Target, an HPr family phosphocarrier protein from Bacillota: MVEEKVVLDNDIGLMGRPAANFIQTAKKFLADVYLERDHKVFNGKSIMSVLSMGAGKGAKFTLRTDGPDEKEALEALLTYLKHDITLY

Starting antibody Fv, with heavy (HC) and light (LC) chains each numbered sequentially: VH: EVQLVESGGGLVQPGGSLRLSCAASGFTYKYPRIHWVRQAPGKGLEWVASIKPAIGRTSYADSVKGRFTISADTSKNTAYLQMNSLRAEDTAVYYCARQDRGVRKYGDDNDKEKRYWGQGTLVTVSS VL: DIQMTQSPSSLSASVGDRVTITCRASQSIRNYLAWYQQKPGKAPKLLIYSASNLQSGVPSRFSGSRSGTDFTLTISSLQPEDFATYYCQQLYGPPFTFGQGTKVEIK

Computed backbone of the complex, before any changes:
Amino acid sequence: MVEEKVVLDNDIGLMGRPAANFIQTAKKFLADVYLERDHKVFNGKSIMSVLSMGAGKGAKFTLRTDGPDEKEALEALLTYLKHDITLY
Amino acid sequence: EVQLVESGGGLVQPGGSLRLSCAASGFTYKYPRIHWVRQAPGKGLEWVASIKPAIGRTSYADSVKGRFTISADTSKNTAYLQMNSLRAEDTAVYYCARQDRGVRKYGDDNDKEKRYWGQGTLVTVSS
Amino acid sequence: DIQMTQSPSSLSASVGDRVTITCRASQSIRNYLAWYQQKPGKAPKLLIYSASNLQSGVPSRFSGSRSGTDFTLTISSLQPEDFATYYCQQLYGPPFTFGQGTKVEIK
């Protein structure tokens, strides 16, 4: 399992279309995706779980991936959150 | 000290049901995968089912799909195997196995894994 | 499903011999392979994880290697306590299949 900390910098955070696009990216990988915020764990492949996290602009959470392609999954999701989230 | 203890095995008639328990104690790792692995008398190891309790994701061997259900109660640190429609070929020692892969930072090459096994519980399916 | 073909099914060797056990995966599993030792009446014990990583507390005479889809467990100098059955298991994806096992008997 690999992890990295995330701070959201886009206007609406990980909600709406940004959340849907995150899920679409996450589902390309075999690895499970975990989001942890305020000691609660969320399934990063479930749109309802990600939306329930309520992560707006400036939200901090830990991204974790666990599976055979966990490094590739983490890198793609970090790239999305850091660079591509503002394009949508 | 960490420990896994299986319970719930016994003698049951074909078509019957049993529920196995795997009680974990002393673990601090939060993201395990829990497996059930069985071994028929004089035979090799057969993977049966697994669960990631933190997200509830399950998987099953084809030989048990639709008959067995794996679950977990994280508040009790216990995993379960509900076995329905039991057959003679389900006769085996059932082991609980816990896989702790550990958490590392991206770019840390030190992959560490721990594997824990219970002592097993015998299930006998016979008329 | 990923099938694990383990060989030999049994072997007999003397103390001090070099013993080699192989598993072949039916498709790529990268390095997601574990080796276990099981003694009669006991649960399996992890020896090797991720194809080549020696588990803490396991003697250094045990080693694992990978060449493509072929995986090898080696015991460099067999000891009397190494009488056991050995299994590989792939952990790439479910179903998490085992090899058939190799029984090692000490002469």
């Amino acid at each position: 399992m690999v992890e990295e900390k995330v701070v959201l910098d886009n206007d609406i955070g990980l909600m709406g279309r940004p959340a849907a696009n995150f899920i679409q990216t996450a589902k390309k990988f075999l690895a499970d995706v975990y989001l942890e915020r305020d000691h609660k764990v969320f399934n990063g492949k479930s749109i309802m779980s990600v939306l329930s996290m309520g992560a707006g602009k400036g939200a901090k959470f830990t991204l974790r991936t666990d599976g055979p392609d966990e490094k590739e999954a983490l890198e793609a999701l970090l790239t999305y959150l850091k660079h591509d989230i503002t394009l949508y | 000290e960490v420990q896994l203890v299986e319970s719930g095995g016994g003698l049951v008639q074909p078509g019957g049901s049993l529920r196995l328990s795997c009680a974990a104690s002393g673990f601090t790792y939060k993201y395990p995968r829990i497996h059930w692995v069985r071994q028929a008398p004089g035979k090799g190891l057969e993977w049966v089912a697994s669960i990631k309790p933190a997200i509830g994701r399950t998987s099953y061997a084809d030989s048990v799909k639709g008959r067995f259900t794996i679950s977990a109660d994280t508040s009790k640190n216990t995993a379960y195997l509900q076995m329905n429609s039991l057959r003679a070929e389900d006769t085996a020692v059932y082991y609980c196995a816990r896989q702790d892969r550990g958490v590392r930072k991206y770019g840390d090459d030190n992959d560490k894994e721990k594997r824990y096994w219970g002592q097993g519980t015998l299930v006998t399916v016979s008329s | 499903d990923i099938q694990m073909t383990q060989s030999p099914s049994s072997l007999s060797a003397s103390v001090g011999d070099r013993v080699t056990i192989t598993c072949r995966a039916s498709q790529s599993i990268r390095n997601y392979l574990a080796w276990y030792q099981q003694k009669p009446g006991k649960a399996p014990k992890l020896l090797i994880y991720s194809a080549s990583n020696l588990q803490s507390g396991v003697p250094s005479r045990f080693s694992g290697s990978r060449s493509g889809t072929d995986f090898t467990l080696t015991i460099s100098s067999l000891q009397p306590e190494d009488f056991a059955t050995y299994y590989c298991q792939q952990l790439y994806g479910p179903p998490f299949t085992f090899g058939q096992g190799t029984k090692v008997e000490i002469k």

All structures and binding outcomes described here are computational predictions, not measurements.

## Mutant 1: HC p.Asp109Arg

HC Asp109, in CDR-H3, forms a salt bridge with target Lys71. Reversing its charge is predicted to be harmful. Arg109 finds no stable partner, and the bridge from HC Lys105 to target Glu4 also disappears. The target lysine probably favors an acidic neighbor, and the starting design is kept.

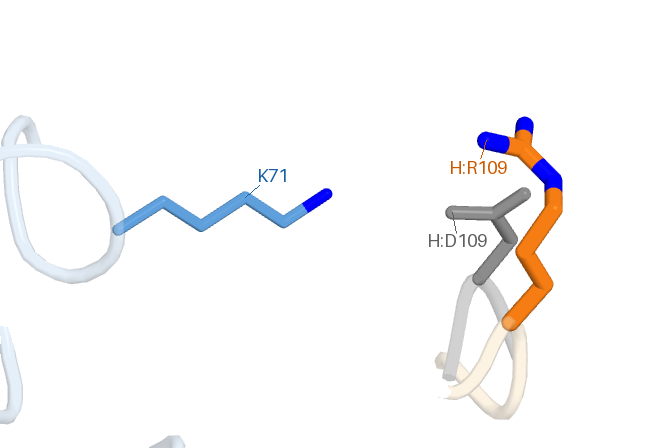
HC p.Asp109Arg near target Lys71, with the old side chain in gray, the new one in orange and target residues in blue. Each close-up shows one of several predicted models, with close polar atoms joined by dashes; only those that persist from model to model count as bonds in the text.

## Mutant 2: LC p.Tyr92Leu

LC Tyr92, in CDR-L3, rests against the target loop residues Leu30 and Pro68. Leucine is predicted to be harmful and is not retained. It touches only Pro68, and three polar contacts elsewhere are lost, including the salt bridge from LC Arg30 to target Glu72. The broad aromatic ring may be needed to span both loop residues.

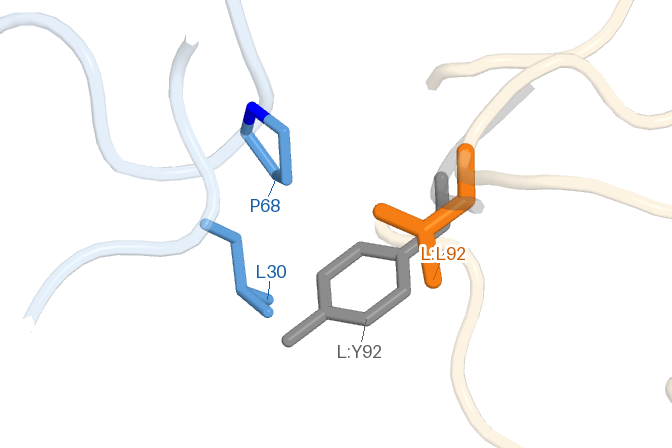
LC p.Tyr92Leu with target Leu30 and Pro68.

## Mutant 3: HC p.Lys52Met

HC Lys52, in CDR-H2, lies against target Asp32, forms salt bridges with Asp32 and Asp66, and hydrogen-bonds to the Asp66 backbone. Removing its charge is predicted to be harmless but brings no gain, so lysine stays. Methionine only grazes target Asp32 and Tyr34. However, HC Arg33 now pairs with target Asp66, which may compensate.

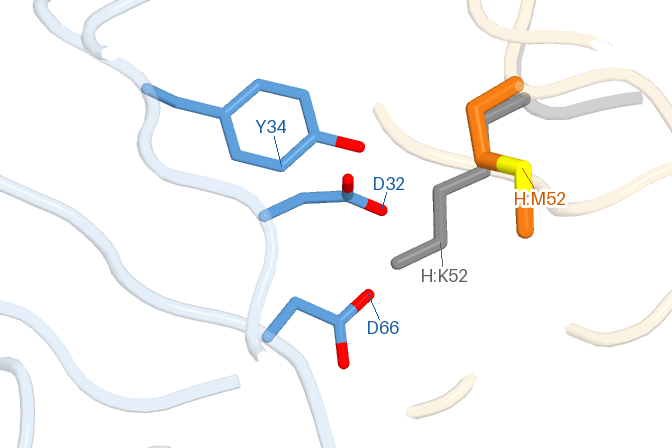
HC p.Lys52Met with target Asp32, Tyr34 and Asp66.

## Mutant 4: HC p.Ile55Leu

HC Ile55, in CDR-H2, sits on the target strand residues Asp32, Tyr34 and Asn43. Its isomer leucine is predicted to be harmful and is dropped. Leucine touches the same three residues, so the contacts do not explain the result. Isoleucine's β-branched shape may simply fit better.

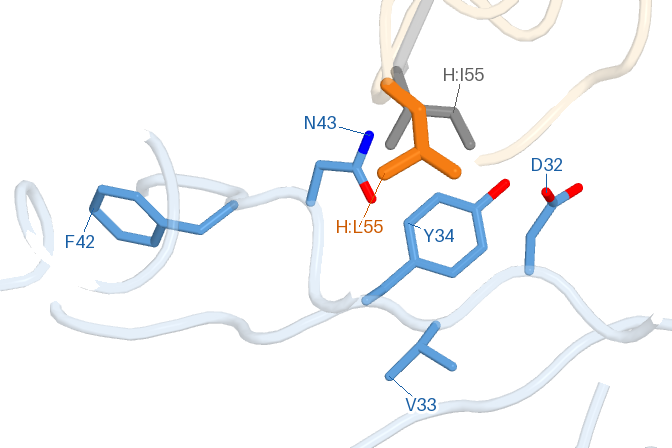
HC p.Ile55Leu with target Asp32, Tyr34, Asn43 and their neighbors.

## Mutant 5: HC p.Arg101Lys

HC Arg101, in CDR-H3, forms salt bridges with target Asp66 and Glu70. Although it preserves the charge, this mutation is predicted to be harmful and is not kept. Lysine makes both bridges, leaving the loss unexplained by contacts alone. Arginine's wider guanidinium group may engage two carboxylates more effectively.

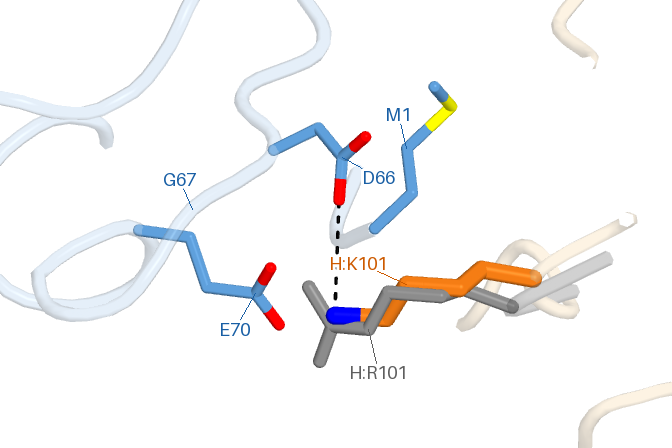
HC p.Arg101Lys with target Met1, Asp66, Gly67 and Glu70.

## Mutant 6: LC p.Tyr92Arg

This mutant puts a long, charged side chain in place of the LC Tyr92 ring that covers target Leu30 and Pro68. The predicted effect is harmful, and tyrosine stays. Like leucine, arginine keeps Pro68 but loses Leu30, again suggesting that covering both matters.

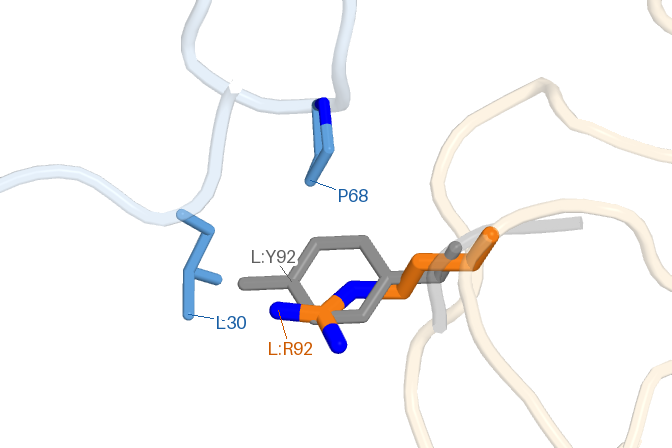
LC p.Tyr92Arg with target Leu30 and Pro68.

## Mutant 7: HC p.Ile55His

Histidine replaces HC Ile55, which contacts target Asp32, Tyr34 and Asn43. It is predicted to be very harmful and is discarded. The complex cannot be modelled reliably, so no new contacts can be assigned. A flat, polar ring may be a poor match for a site that suits a compact aliphatic side chain.

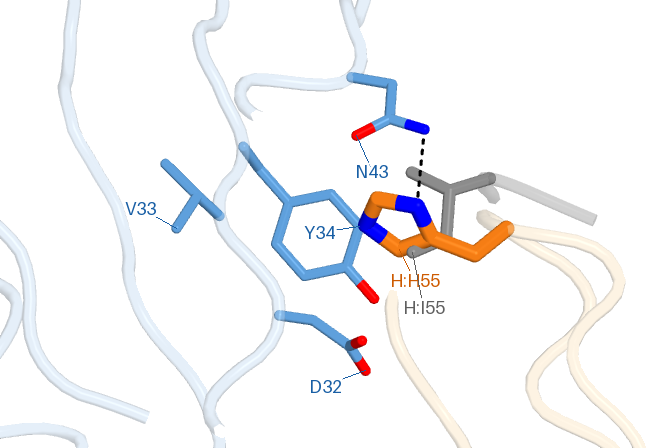
HC p.Ile55His with target Asp32, Val33, Tyr34 and Asn43.

## Mutant 8: HC p.Tyr106Arg

HC Tyr106, in CDR-H3, shares a backbone hydrogen bond with target Glu3 and leans on the helix residues Lys71 and Leu74. Arginine is predicted to be helpful, and this mutant becomes the best design so far.

Arg106 keeps the backbone bond, lies along target Glu4, Leu74 and Leu78, and forms salt bridges with Glu4 and Glu75. It also approaches the like-charged target Lys82, and HC Lys105 gives up its bridge to Glu4. A flexible side chain with a nonpolar stem and a positive tip plausibly suits this mix of leucines and glutamates.

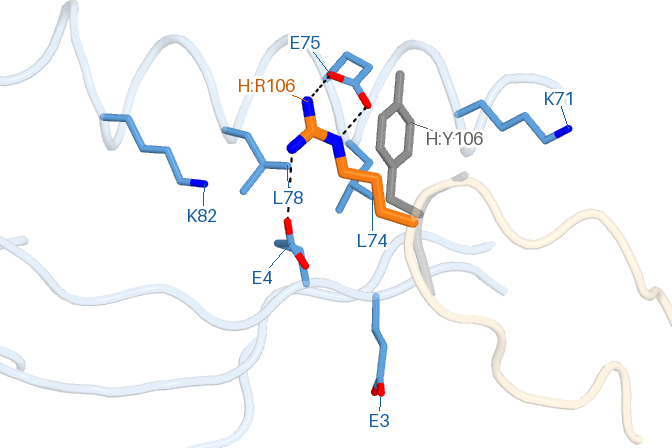
HC p.Tyr106Arg with target Glu3, Glu4, Leu74, Glu75, Leu78 and nearby lysines.

## Mutant 9: HC p.Gly102Tyr/p.Val103Ile

In CDR-H3, HC Gly102 makes a backbone hydrogen bond with target Met1, and HC Val103 contacts target Met1 and Glu3. Together the mutations are predicted to be helpful, and both enter the best design so far. Tyr102 loses the hydrogen bond and only brushes Met1, while Ile103 adds contact with target Arg64. Extra packing or a less flexible loop could contribute, but this mutant cannot separate the two mutations.

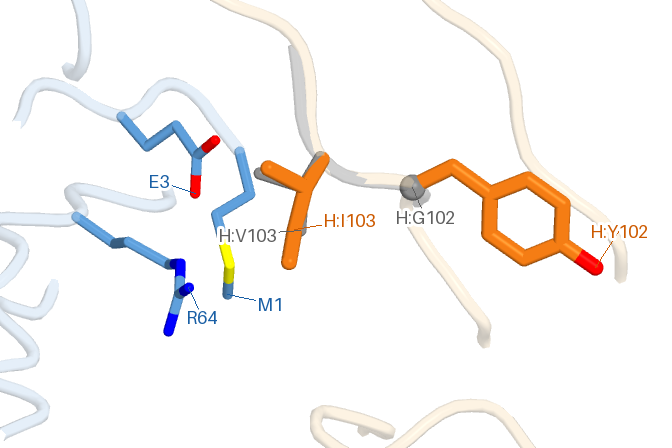
HC p.Gly102Tyr/p.Val103Ile with target Met1, Glu3 and Arg64.

## Mutant 10: LC p.Tyr32Trp

In the best design so far, LC Tyr32 of CDR-L1 touches target Pro68 and hydrogen-bonds to the backbone of Gly67 and Pro68. Tryptophan is predicted to be helpful and is carried forward. It gives up those hydrogen bonds but lies against both residues. The larger ring probably covers this glycine–proline loop well enough to outweigh the lost bonds.

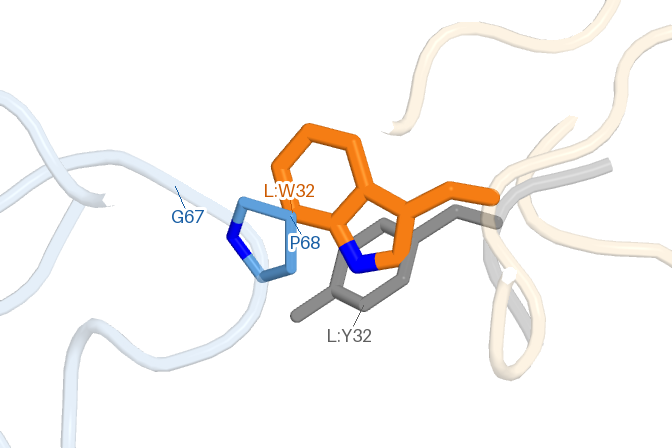
LC p.Tyr32Trp with target Gly67 and Pro68.

## Mutant 11: HC p.Arg106Leu

HC Arg106 bonds to the target Glu3 backbone, pairs with Glu4 and Glu75, and contacts Leu74 and Leu78. The change to leucine is predicted to be harmless, though no improvement, and arginine remains. Leu106 nestles against target Lys71, Leu74 and Glu75 without the backbone bond or salt bridges. Charge therefore seems optional here. Nonpolar packing and relief from repulsion by target Lys82 may offset the losses.

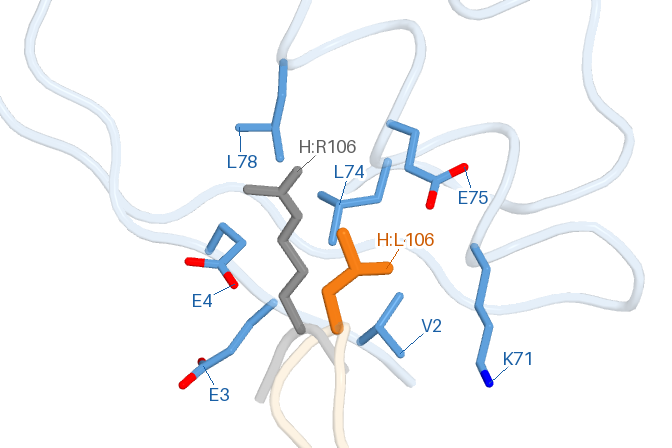
HC p.Arg106Leu with target Glu4, Lys71, Leu74, Glu75, Leu78 and surrounding residues.

## Mutant 12: HC p.Arg101Ser

Serine replaces HC Arg101, the partner of target Asp66 and Glu70. This mutation is predicted to be harmful and is left out. Ser101 makes only glancing contact with target Met1 and Asp66, while HC Lys105 gains contact with target Glu3. A short, neutral side chain probably cannot satisfy the acidic pair.

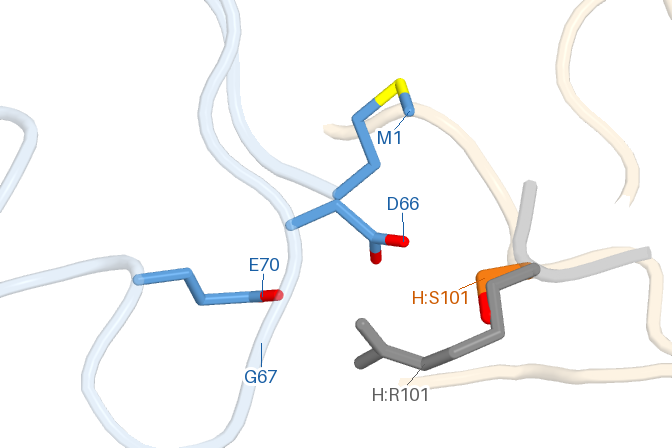
HC p.Arg101Ser with target Met1, Asp66, Gly67 and Glu70.

## Mutant 13: HC p.Arg101Lys

The mutation from mutant 5 now enters the best design so far, where HC Arg101 still bridges target Asp66 and Glu70. Again it is predicted to be harmful, and arginine is retained. This time lysine merely skims target Met1, Asp66 and Glu70, and HC Lys105 picks up contact with target Glu3. Taken together, the mutants at this position suggest that arginine's reach and geometry matter beyond its charge.

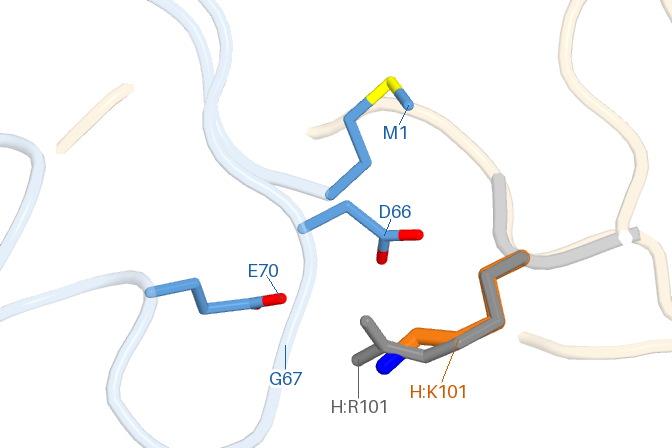
HC p.Arg101Lys in the updated design, with target Met1, Asp66, Gly67 and Glu70.

## Mutant 14: HC p.Ile55Phe/p.Arg104Gly

HC Ile55 contacts target Asp32, Tyr34 and Asn43. HC Arg104, in CDR-H3, makes backbone hydrogen bonds with target Met1 and Glu3, touches Val2, and pairs with Glu70 near the like-charged Lys71. The combination is predicted to be very harmful, and neither mutation is kept.

Phe55 leaves target Asp32 and rests on Tyr34, Val41, Phe42 and Asn43, while HC Arg57 loses its packing against Asp32. Gly104 keeps the backbone bonds, and HC Tyr102 gains one to target Met1, but the Val2 contact and this bridge to Glu70 vanish. Either the bulky ring or the missing arginine could be responsible, or both.

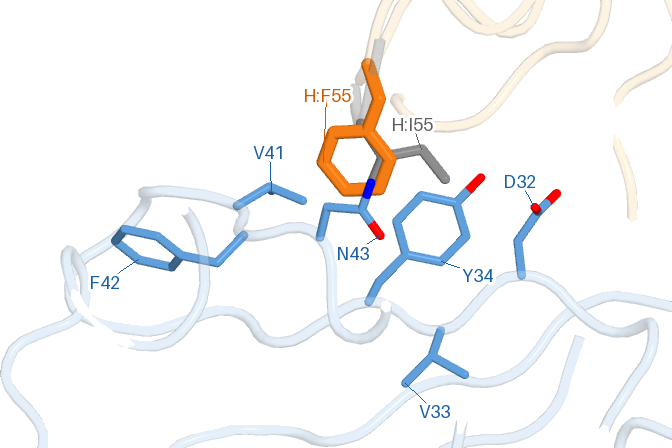
The HC p.Ile55Phe site with target Asp32, Val33, Tyr34, Val41, Phe42 and Asn43.

## Mutant 15: HC p.Arg57Asn

HC Arg57, in CDR-H2, lies against target Asp32 and forms a salt bridge with it. Asparagine is predicted to be harmless but offers no advantage, so arginine stays. Asn57 hydrogen-bonds to Asp32, and HC Arg33 supplies a replacement salt bridge. As in mutant 3, a spare basic residue appears to cover the loss.

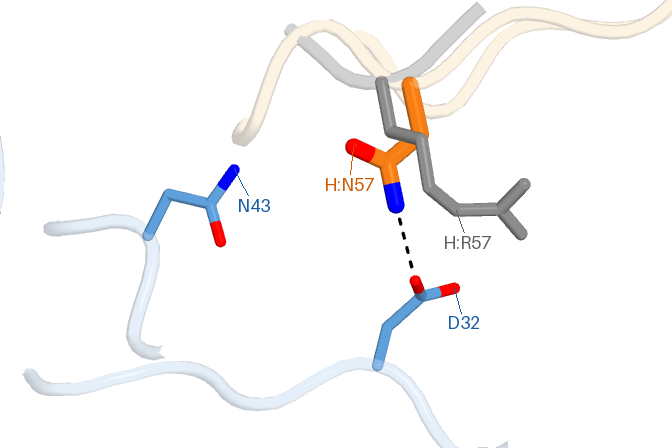
HC p.Arg57Asn with target Asp32 and Asn43.

## Mutant 16: HC p.Ile103Val

This mutation reverts HC Ile103, which contacts target Met1, Glu3 and Arg64. The reversion is predicted to be harmless, with no gain, and isoleucine is kept. Valine reaches the same three residues, so the extra carbon seems unimportant. This points to HC Tyr102 as the likelier source of the gain in mutant 9, although its sparse contacts do not explain why.

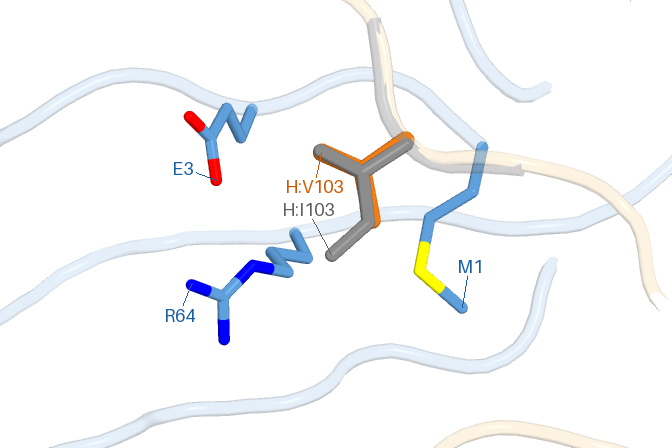
HC p.Ile103Val with target Met1, Glu3 and Arg64.

## Final design and target preferences

The best design overall is mutant 10, carrying HC p.Gly102Tyr/p.Val103Ile/p.Tyr106Arg and LC p.Tyr32Trp. Its interface is modelled with confidence, and it is predicted to be far better than the starting design.

Final sequence: VH: EVQLVESGGGLVQPGGSLRLSCAASGFTYKYPRIHWVRQAPGKGLEWVASIKPAIGRTSYADSVKGRFTISADTSKNTAYLQMNSLRAEDTAVYYCARQDRYIRKRGDDNDKEKRYWGQGTLVTVSS VL: DIQMTQSPSSLSASVGDRVTITCRASQSIRNWLAWYQQKPGKAPKLLIYSASNLQSGVPSRFSGSRSGTDFTLTISSLQPEDFATYYCQQLYGPPFTFGQGTKVEIK

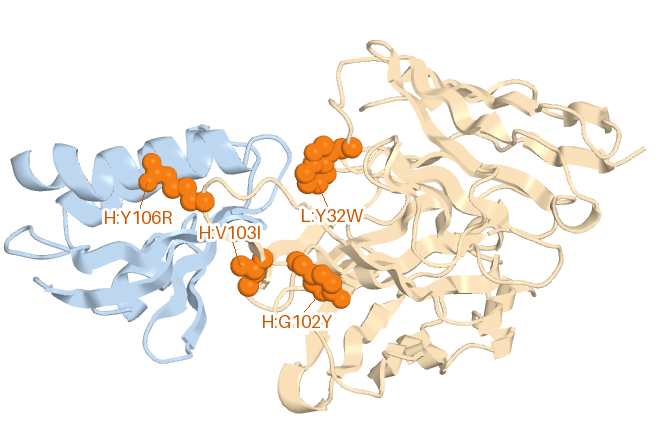
The final complex, with the target in pale blue, the binder in pale orange and side chains that differ from the start as orange spheres.

The predictions favor a CDR-H3 that pairs its backbone with the target's first strand and meets nearby charges with opposite ones: HC Arg101 at target Asp66 and Glu70, HC Arg104 at Glu70, and HC Asp109 at Lys71. Tyrosine appears preferable to glycine at HC 102. Valine or isoleucine serves at HC 103, and arginine or leucine at HC 106, beside target Leu74.

Around target Pro68, they favor broad aromatic rings, namely LC Trp32 and LC Tyr92. At target Tyr34 they favor HC Ile55, alongside the untested HC Tyr31. Near target Asp32, either HC Lys52 or HC Arg57 can lose its charge individually, apparently because HC Arg33 steps in.

The predictions disfavor arginine at HC 109, lysine or serine at HC 101, leucine or arginine at LC 92, leucine and especially histidine at HC 55, and the combination HC p.Ile55Phe/p.Arg104Gly.